# Designing a nanobody against a Leptotrichiaceae CRM domain-containing protein

Target, a CRM domain-containing protein from Leptotrichiaceae (possibly one domain of it): MNSKERNFLRKRAHGLEPVVRVGKEGLTDMVIESIKSYIEKNELMKVKLLQNSLEDVNIELINEIETKAKCFFVGSVGKVMIFFKEKRDKNKLGEITKEFIEFKKKWREINE

Starting nanobody, numbered sequentially along the chain: EVQLVESGGGLVQAGGSLRLSCVASGITISDYKMAWYRQPPGNERDWVATIEDDETYYADSVKGRFTVSRDNAKNTLYLQMNSLEPEDTATYYCWDFFEFIWGQGTLVTVSS

Backbone model:
């Protein structure tokens, strides 16, 4: 995923509210499962670190979420992280996956 | 369908070098974010390095000693490990951001 694709998803996430919050207990099994279940259905989500959690968003935290919840990090703003999961079943594509595929096609046509 | 096969592990003395390979099938690795992880004996998997497009990122513990790269013609991800330390002893895994799967791993043992 290049920077233009990341920016598209970040802009699409702008109006979303955080749906999963990470507190002082960190990435518990319940938190990971919440992320995994939500992103599988909704494709794009925000995860917020509470003030009593890890001090800042960091690459190791990001990598742990990506591997355990099987999703893709898009970007962060302060203590809020944005994750995306593209649907692979062409018969069950969500609205955000369809928009992302169309964005990638337009970008390729303009620059190729 | 996606398969990741790691190789190149073995026994090496401290200060030595080793090059790991991850041959991929069912995926074009140049289109996706790829990563290396490692699992030290008796511990959880730790992130080592990530490559996306031409950008690379490293864990602090390996920065300056390890280099992630790929050969698109061979559909192969590499990890060049230099100045190896006993703390680098682990099973090394590659990880794909398309189907979110692990390879089978390759064992690296660094002796003092």
């Amino acid at each position: 995923m290049n920077s233009k694709e990341r920016n598209f998803l970040r802009k699409r996430a702008h109006g979303l509210e955080p749906v999963v919050r990470v507190g002082k207990e960190g990435l518990t099994d319940m938190v990971i499962e919440s992320i995994k279940s939500y992103i599988e259905k909704n494709e794009l989500m925000k995860v917020k670190l509470l003030q009593n959690s890890l001090e800042d968003v960091n690459i190791e935290l990001i990598n742990e979420i990506e591997t355990k919840a099987k999703c893709f990090f898009v970007g962060s703003v302060g203590k809020v992280m944005i994750f995306f999961k593209e649907k692979r079943d062409k018969n069950k594509l969500g609205e955000i996956t369809k928009e992302f595929i169309e964005f990638k096609k337009k970008w390729r046509e303009i620059n190729e | 369908e996606v398969q990741l096969v790691e190789s190149g592990g073995g026994l090496v003395q401290a200060g030595g070098s080793l090059r790991l390979s991850c041959v991929a099938s069912g995926i074009t690795i140049s289109d996706y974010k790829m990563a290396w992880y490692r699992q030290p004996p008796g511990n959880e998997r730790d992130w080592v390095a990530t490559i996306e497009d031409d950008e690379t990122y490293y864990a602090d513990s390996v920065k300056g000693r390890f280099t992630v790269s790929r050969d698109n013609a061979k559909n192969t991800l590499y990890l060049q490990m230099n100045s190896l330390e006993p703390e680098d002893t682990a099973t090394y895994y590659c990880w794909d951001f398309f189907e979110f799967i692990w390879g089978q791993g390759t064992l690296v043992t660094v002796s003092s």

All structures and binding outcomes here come from computation, not from experiment.

## Step 1: D31L

What does leucine do in place of Asp31, in the binder's CDR1?

Result: Predicted affinity decreases. Asp31 only grazes target Met1, and the variant cannot be placed reliably, so the contacts do not explain the loss.

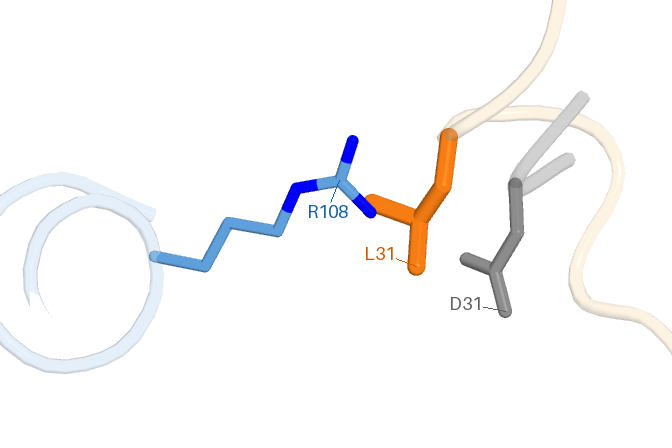
D31L, with the old side chain in gray, the new one in orange and target Arg108 in blue. Here and below, any dashes link polar atoms that lie close in one sampled model; only those that persist from model to model count as bonds in the text.

## Step 2: D31W

How does the larger tryptophan fare at the same position?

Result: It is expected to hurt. No dependable model shows what replaces the faint contact with target Met1, and the starting design remains the parent sequence.

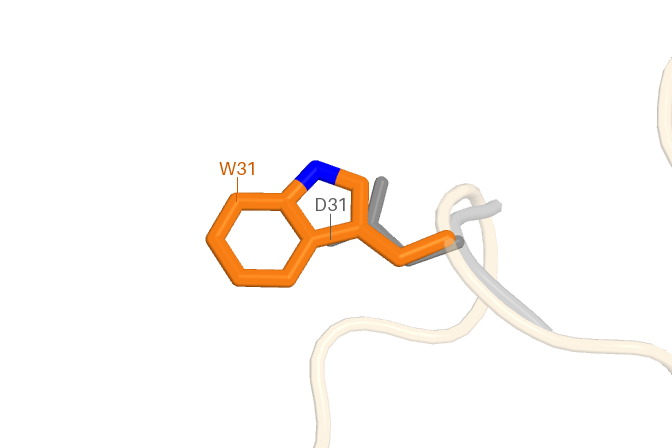
D31W, with no target residue close enough to be drawn.

## Step 3: D31F and F97Y

What happens when phenylalanine at 31 accompanies tyrosine at 97, in CDR3?

Result: The pair is predicted to diminish binding. In the parent sequence, Asp31 brushes target Met1 and Phe97 rests against target Glu66 and Phe72. The variant's placement is uncertain, and neither replacement can be blamed alone.

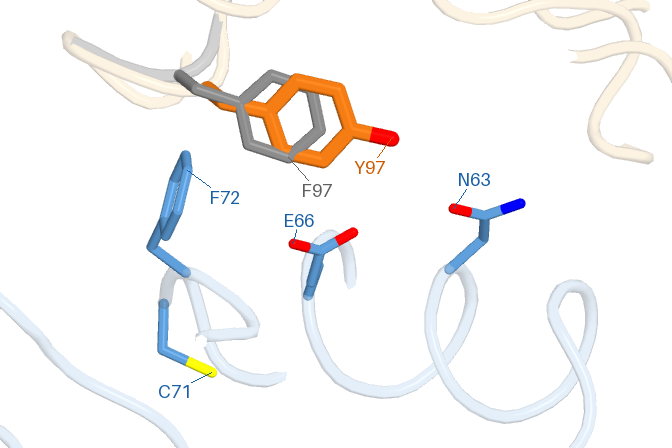
F97Y laid onto the earlier design's pose, with target Asn63, Glu66, Cys71 and Phe72.

## Step 4: Y57F and F100M

What follows from removing a hydroxyl in CDR2 and a ring in CDR3?

Result: Predicted affinity decreases sharply. Tyr57 lies against target Ile59, and Phe100 against target Lys70, Cys71 and Lys85. The variant has no reliable model; flexible methionine may be a poor substitute for a flat ring, but the two effects are not separated.

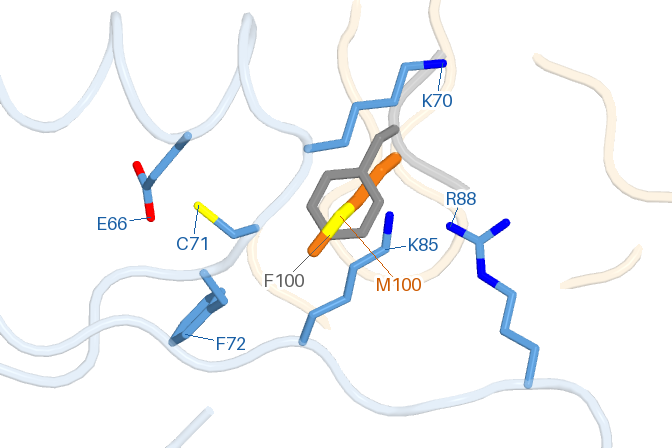
F100M with target Lys70, Cys71, Phe72 and Lys85.

## Step 5: D53S and F98I

How do serine at CDR2 position 53 and isoleucine at CDR3 position 98 fare together?

Result: They are predicted to boost binding, and both enter the parent sequence. Asp53 leans on target Asn2, whereas Ser53 just brushes Met1. Ile98 keeps the backbone hydrogen bond to target Arg88 without the ring's packing, and binder Tyr37 loses its hydrogen bond to the backbone of target Asn63. These losses do not explain the gain, which belongs to the pair.

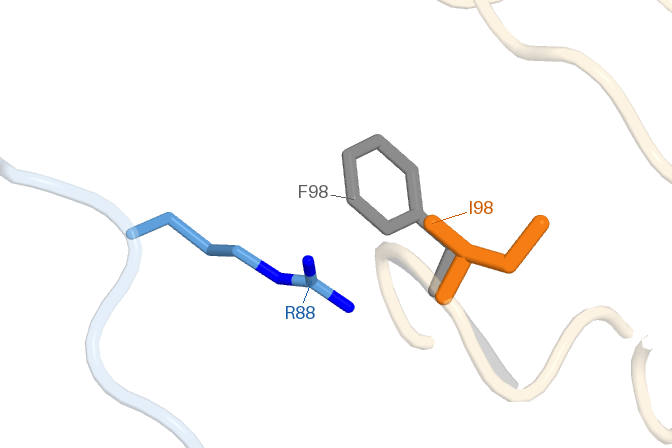
F98I with target Arg88.

## Step 6: E99G

Does removing the side chain of CDR3 Glu99 matter?

Result: The replacement is predicted to be deleterious. Both residues only skim target Arg88. Glycine may loosen the loop or give up a longer-range attraction to that arginine.

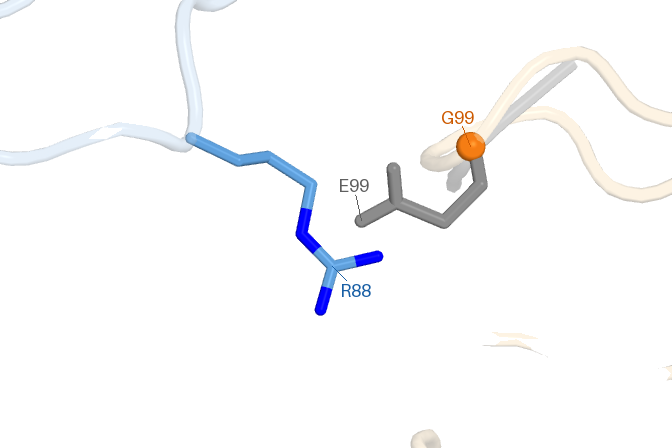
E99G with target Arg88.

## Step 7: E52L and F100I

What do branched hydrophobic residues do at CDR2 position 52 and CDR3 position 100?

Result: The variant is a far poorer predicted binder, with no trustworthy placement. Leucine cannot form Glu52's salt bridge to target Arg6, and isoleucine lacks the ring that meets target Lys70, Cys71 and Lys85. Either loss could be responsible.

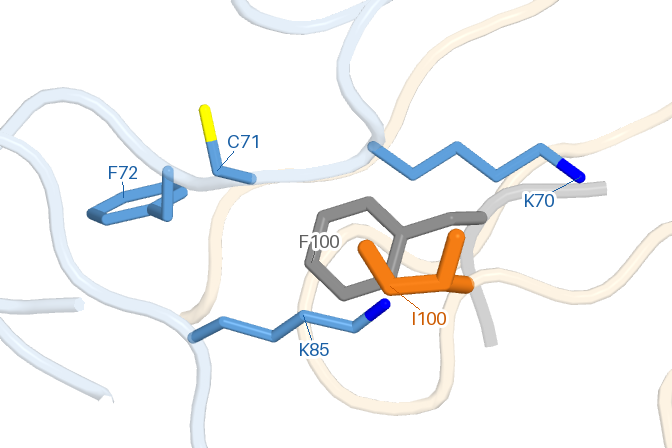
F100I with target Lys70, Cys71, Phe72 and Lys85.

## Step 8: E52V and F100W

What about valine and tryptophan at those two positions?

Result: This pair is expected to hurt greatly. Valine removes the charge that pairs with target Arg6, while tryptophan adds bulk where Phe100 meets target Lys70, Cys71 and Lys85. The new contacts cannot be modelled with confidence.

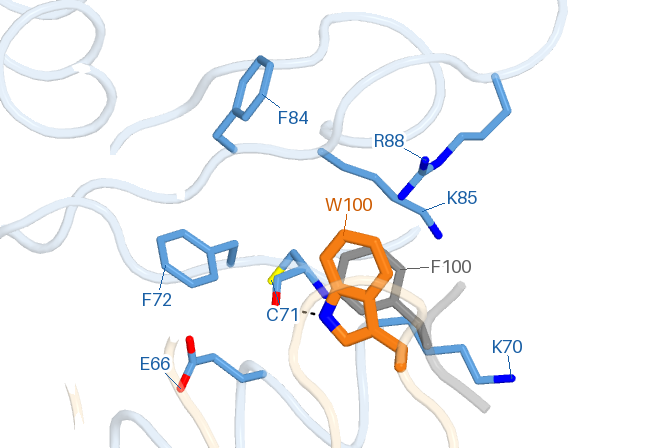
F100W with target Lys70, Cys71, Phe72, Phe84 and Lys85.

## Step 9: F97L

Can leucine stand in for Phe97 in CDR3?

Result: Predicted affinity decreases steeply, and the variant finds no convincing position. Since leucine is also hydrophobic, the surface formed by target Glu66 and Phe72 probably prefers a flat aromatic ring.

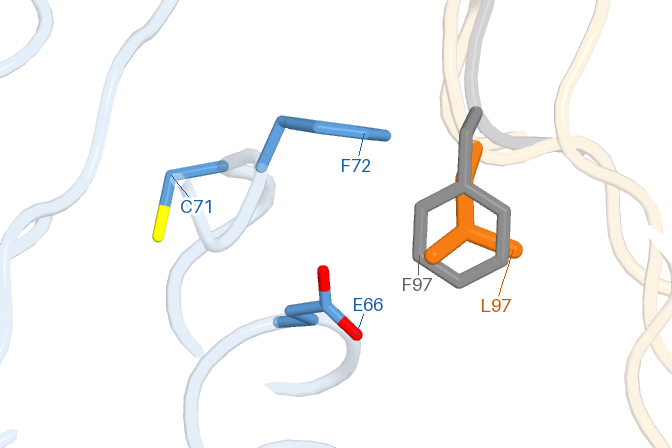
F97L with target Glu66, Cys71 and Phe72.

## Step 10: F100Y

What does adding a hydroxyl to the ring at CDR3 position 100 do?

Result: Predicted affinity increases, and Tyr100 joins the parent sequence. It touches target Lys70, Cys71 and Lys85, just as phenylalanine does. A polar tip may suit the lysine-flanked site, although no new hydrogen bond appears.

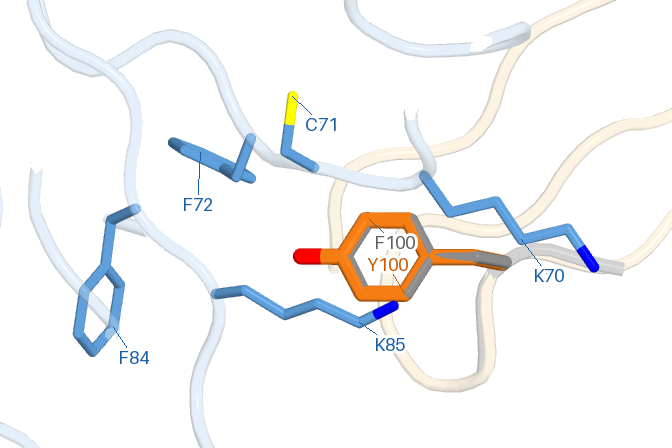
F100Y with target Lys70, Cys71, Phe72, Phe84 and Lys85.

## Step 11: K33Y and Y100T

How does the binder respond to tyrosine at CDR1 position 33 with threonine at 100?

Result: The combination is predicted to be strongly deleterious, and its geometry is unresolved. Lys33 sits near the like-charged target Arg6, but it also forms a salt bridge with target Glu66 and contacts Phe72. Losing that bridge, the ring at 100, or both may outweigh any relief from repulsion.

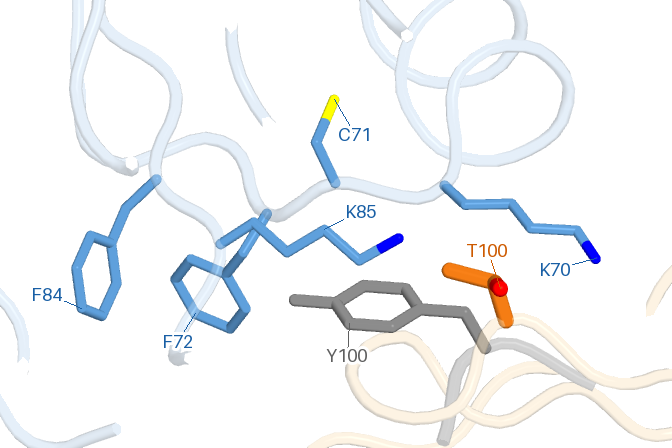
Y100T laid onto the earlier design's pose, with target Lys70, Cys71 and Lys85.

## Step 12: F97G

What happens with no side chain at CDR3 position 97?

Result: Glycine is predicted to diminish binding greatly. Packing against target Glu66 and Phe72 shrinks to a glancing touch on Phe72.

Elsewhere, binder Asp31 gains a backbone-to-backbone hydrogen bond with target Met1, binder Trp95 reaches target Glu66, and binder Lys33 is no longer close to target Arg6. Binder Tyr100 hydrogen-bonds to the backbone of target Phe72 but leaves Lys85. The new contacts apparently cannot make up for the missing ring.

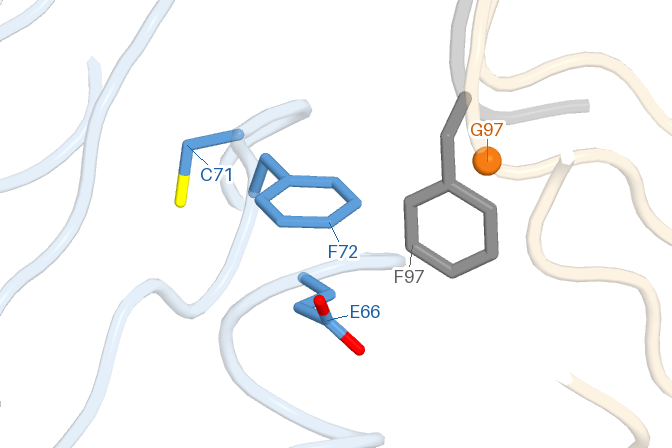
F97G with target Glu66, Cys71 and Phe72.

## Step 13: Y100W

How does a larger ring at CDR3 position 100 fare by itself?

Result: This is a much poorer predicted binder. Trp100 retains tyrosine's contacts with target Lys70, Cys71 and Lys85, adds Phe72 and hydrogen-bonds to the backbone of Lys70. The contacts do not account for the drop; perhaps the bulk strains the loop.

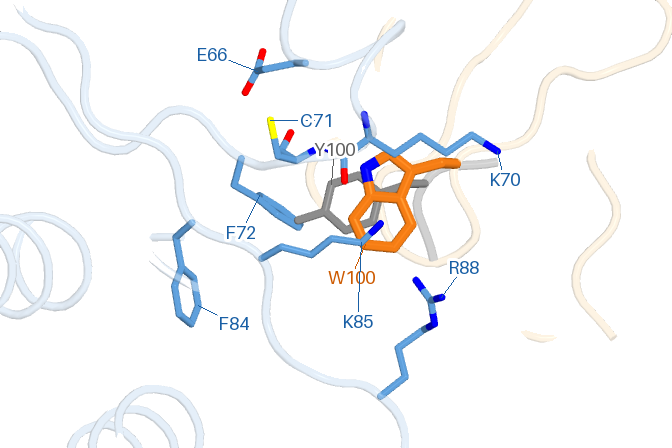
Y100W with target Lys70, Cys71, Phe72 and Lys85.

## Step 14: F97W

What does tryptophan do at CDR3 position 97?

Result: It is predicted to be neutral, and the parent sequence keeps Phe97. Trp97 preserves the packing against target Glu66 and Phe72 and adds hydrogen bonds to Glu66 and the backbone of Cys71. The cost of taking polar groups out of water may cancel their benefit.

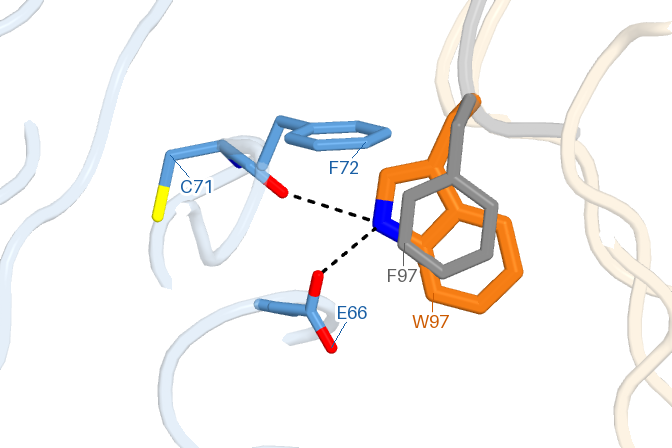
F97W with target Glu66, Cys71 and Phe72.

## Step 15: I98R

What is the effect of a positive charge at CDR3 position 98?

Result: Arginine is expected to hurt. In this comparison, both residues make only marginal contact with target Arg88. Repulsion between the arginines is plausible, though the contacts do not establish it.

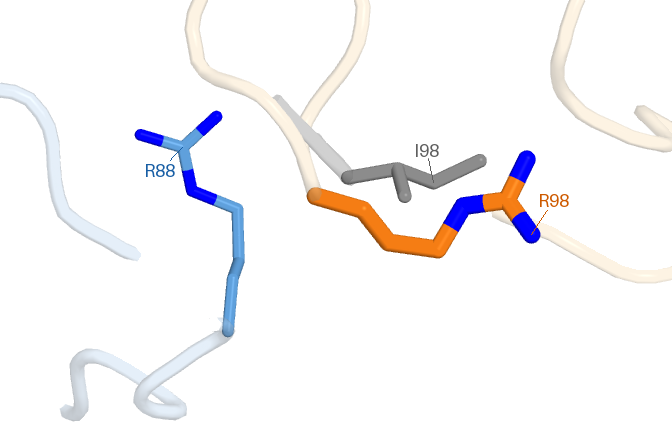
I98R with target Arg88.

## Step 16: D31E and Y100L

How does a longer acidic side chain in CDR1 combine with leucine in CDR3?

Result: Predicted affinity decreases greatly, leaving no reliable model of the complex. Asp31 hardly reaches target Met1, whereas Tyr100 lies against target Lys70, Cys71 and Lys85. The lost ring is the likelier cause, but it is not tested alone.

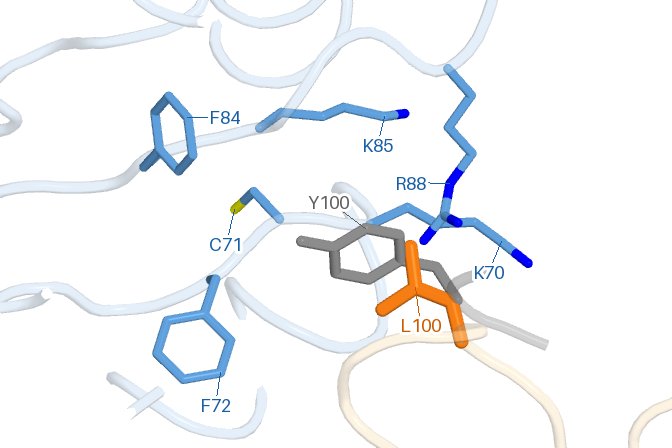
Y100L with target Lys70, Cys71, Phe72 and Lys85.

## Step 17: K33S and Y100V

What do smaller side chains do at CDR1 position 33 and CDR3 position 100?

Result: They are predicted to diminish binding severely, and the variant's contacts are uncertain. Serine cannot keep the salt bridge to target Glu66, and valine probably covers less of target Lys70, Cys71 and Lys85 than tyrosine does.

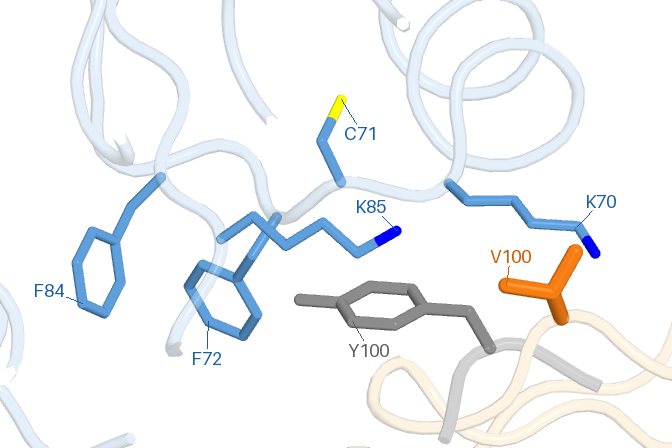
Y100V laid onto the earlier design's pose, with target Lys70, Cys71 and Lys85.

## Step 18: E99G

How does glycine at 99 fare now that its CDR3 neighbor is Tyr100?

Result: It is predicted to be highly deleterious. Glu99 brushes target Arg88, while Gly99 has no consistent contact. So small a change hardly explains the loss; as in step 6, loop flexibility or charge may matter.

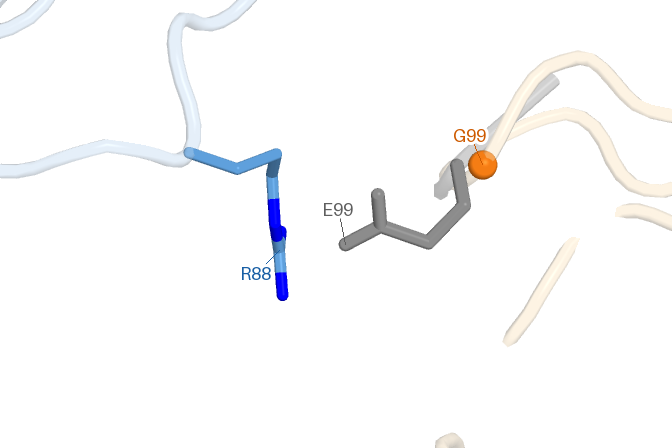
E99G with target Arg88.

## Step 19: F97Y

What does tyrosine at CDR3 position 97 do as a single replacement?

Result: It is expected to help, and it is carried forward. Tyr97 rests against target Glu66 and Phe72 as Phe97 does, so the contacts leave the gain unexplained. The loss in step 3 may therefore stem from D31F, although the parent sequence also differs.

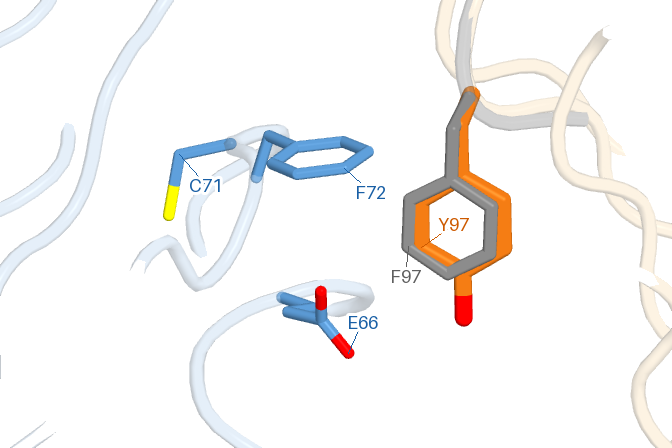
F97Y with target Glu66, Cys71 and Phe72.

## The best design

The best design carries D53S, F97Y, F98I and F100Y. It is a far better predicted binder than the start, and its interface is modelled with moderate confidence.

Final sequence: EVQLVESGGGLVQAGGSLRLSCVASGITISDYKMAWYRQPPGNERDWVATIESDETYYADSVKGRFTVSRDNAKNTLYLQMNSLEPEDTATYYCWDYIEYIWGQGTLVTVSS

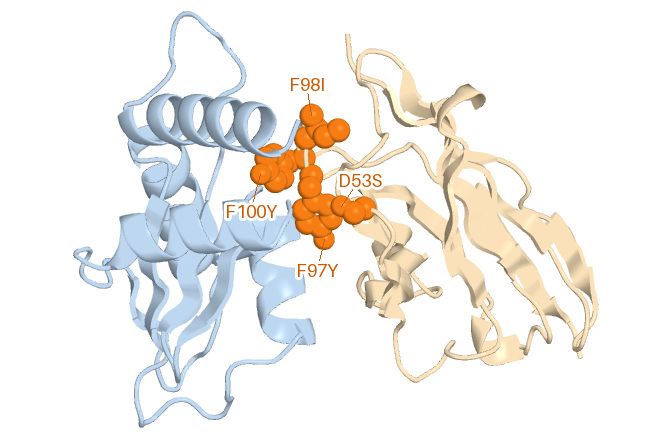
The whole final complex, with the target in pale blue, the binder in pale orange and the side chains that differ from the start as orange spheres.

## What this target wants from a binder

The predictions favor aromatic rings at binder positions 97 and 100, with tyrosine the best tried at each. Position 97 covers target Glu66 and Phe72 and tolerates tryptophan, but not leucine or glycine. Position 100, against target Lys70, Cys71 and Lys85, prefers a single ring. Tryptophan fares badly there, as does every nonaromatic residue tried, though those always come with a second replacement.

The models also favor keeping the salt bridges from binder Lys33 to target Glu66 and from binder Glu52 to target Arg6, although neither is tested alone. The framework, never varied, supplies further contacts: Tyr37, Trp47, Trp95 and Trp102 cover the target's helical residues Ile59, Asn63 and Thr67. Binder Glu44 pairs with target Lys68, despite lying near target Glu64.

At the edges, the predictions favor Ser53 with Ile98, and retaining Asp31 and Glu99. They argue against large hydrophobic residues at 31, arginine at 98 and glycine at 99. Extra contacts alone are a poor guide here, since a variant can gain hydrogen bonds without any increase in predicted affinity.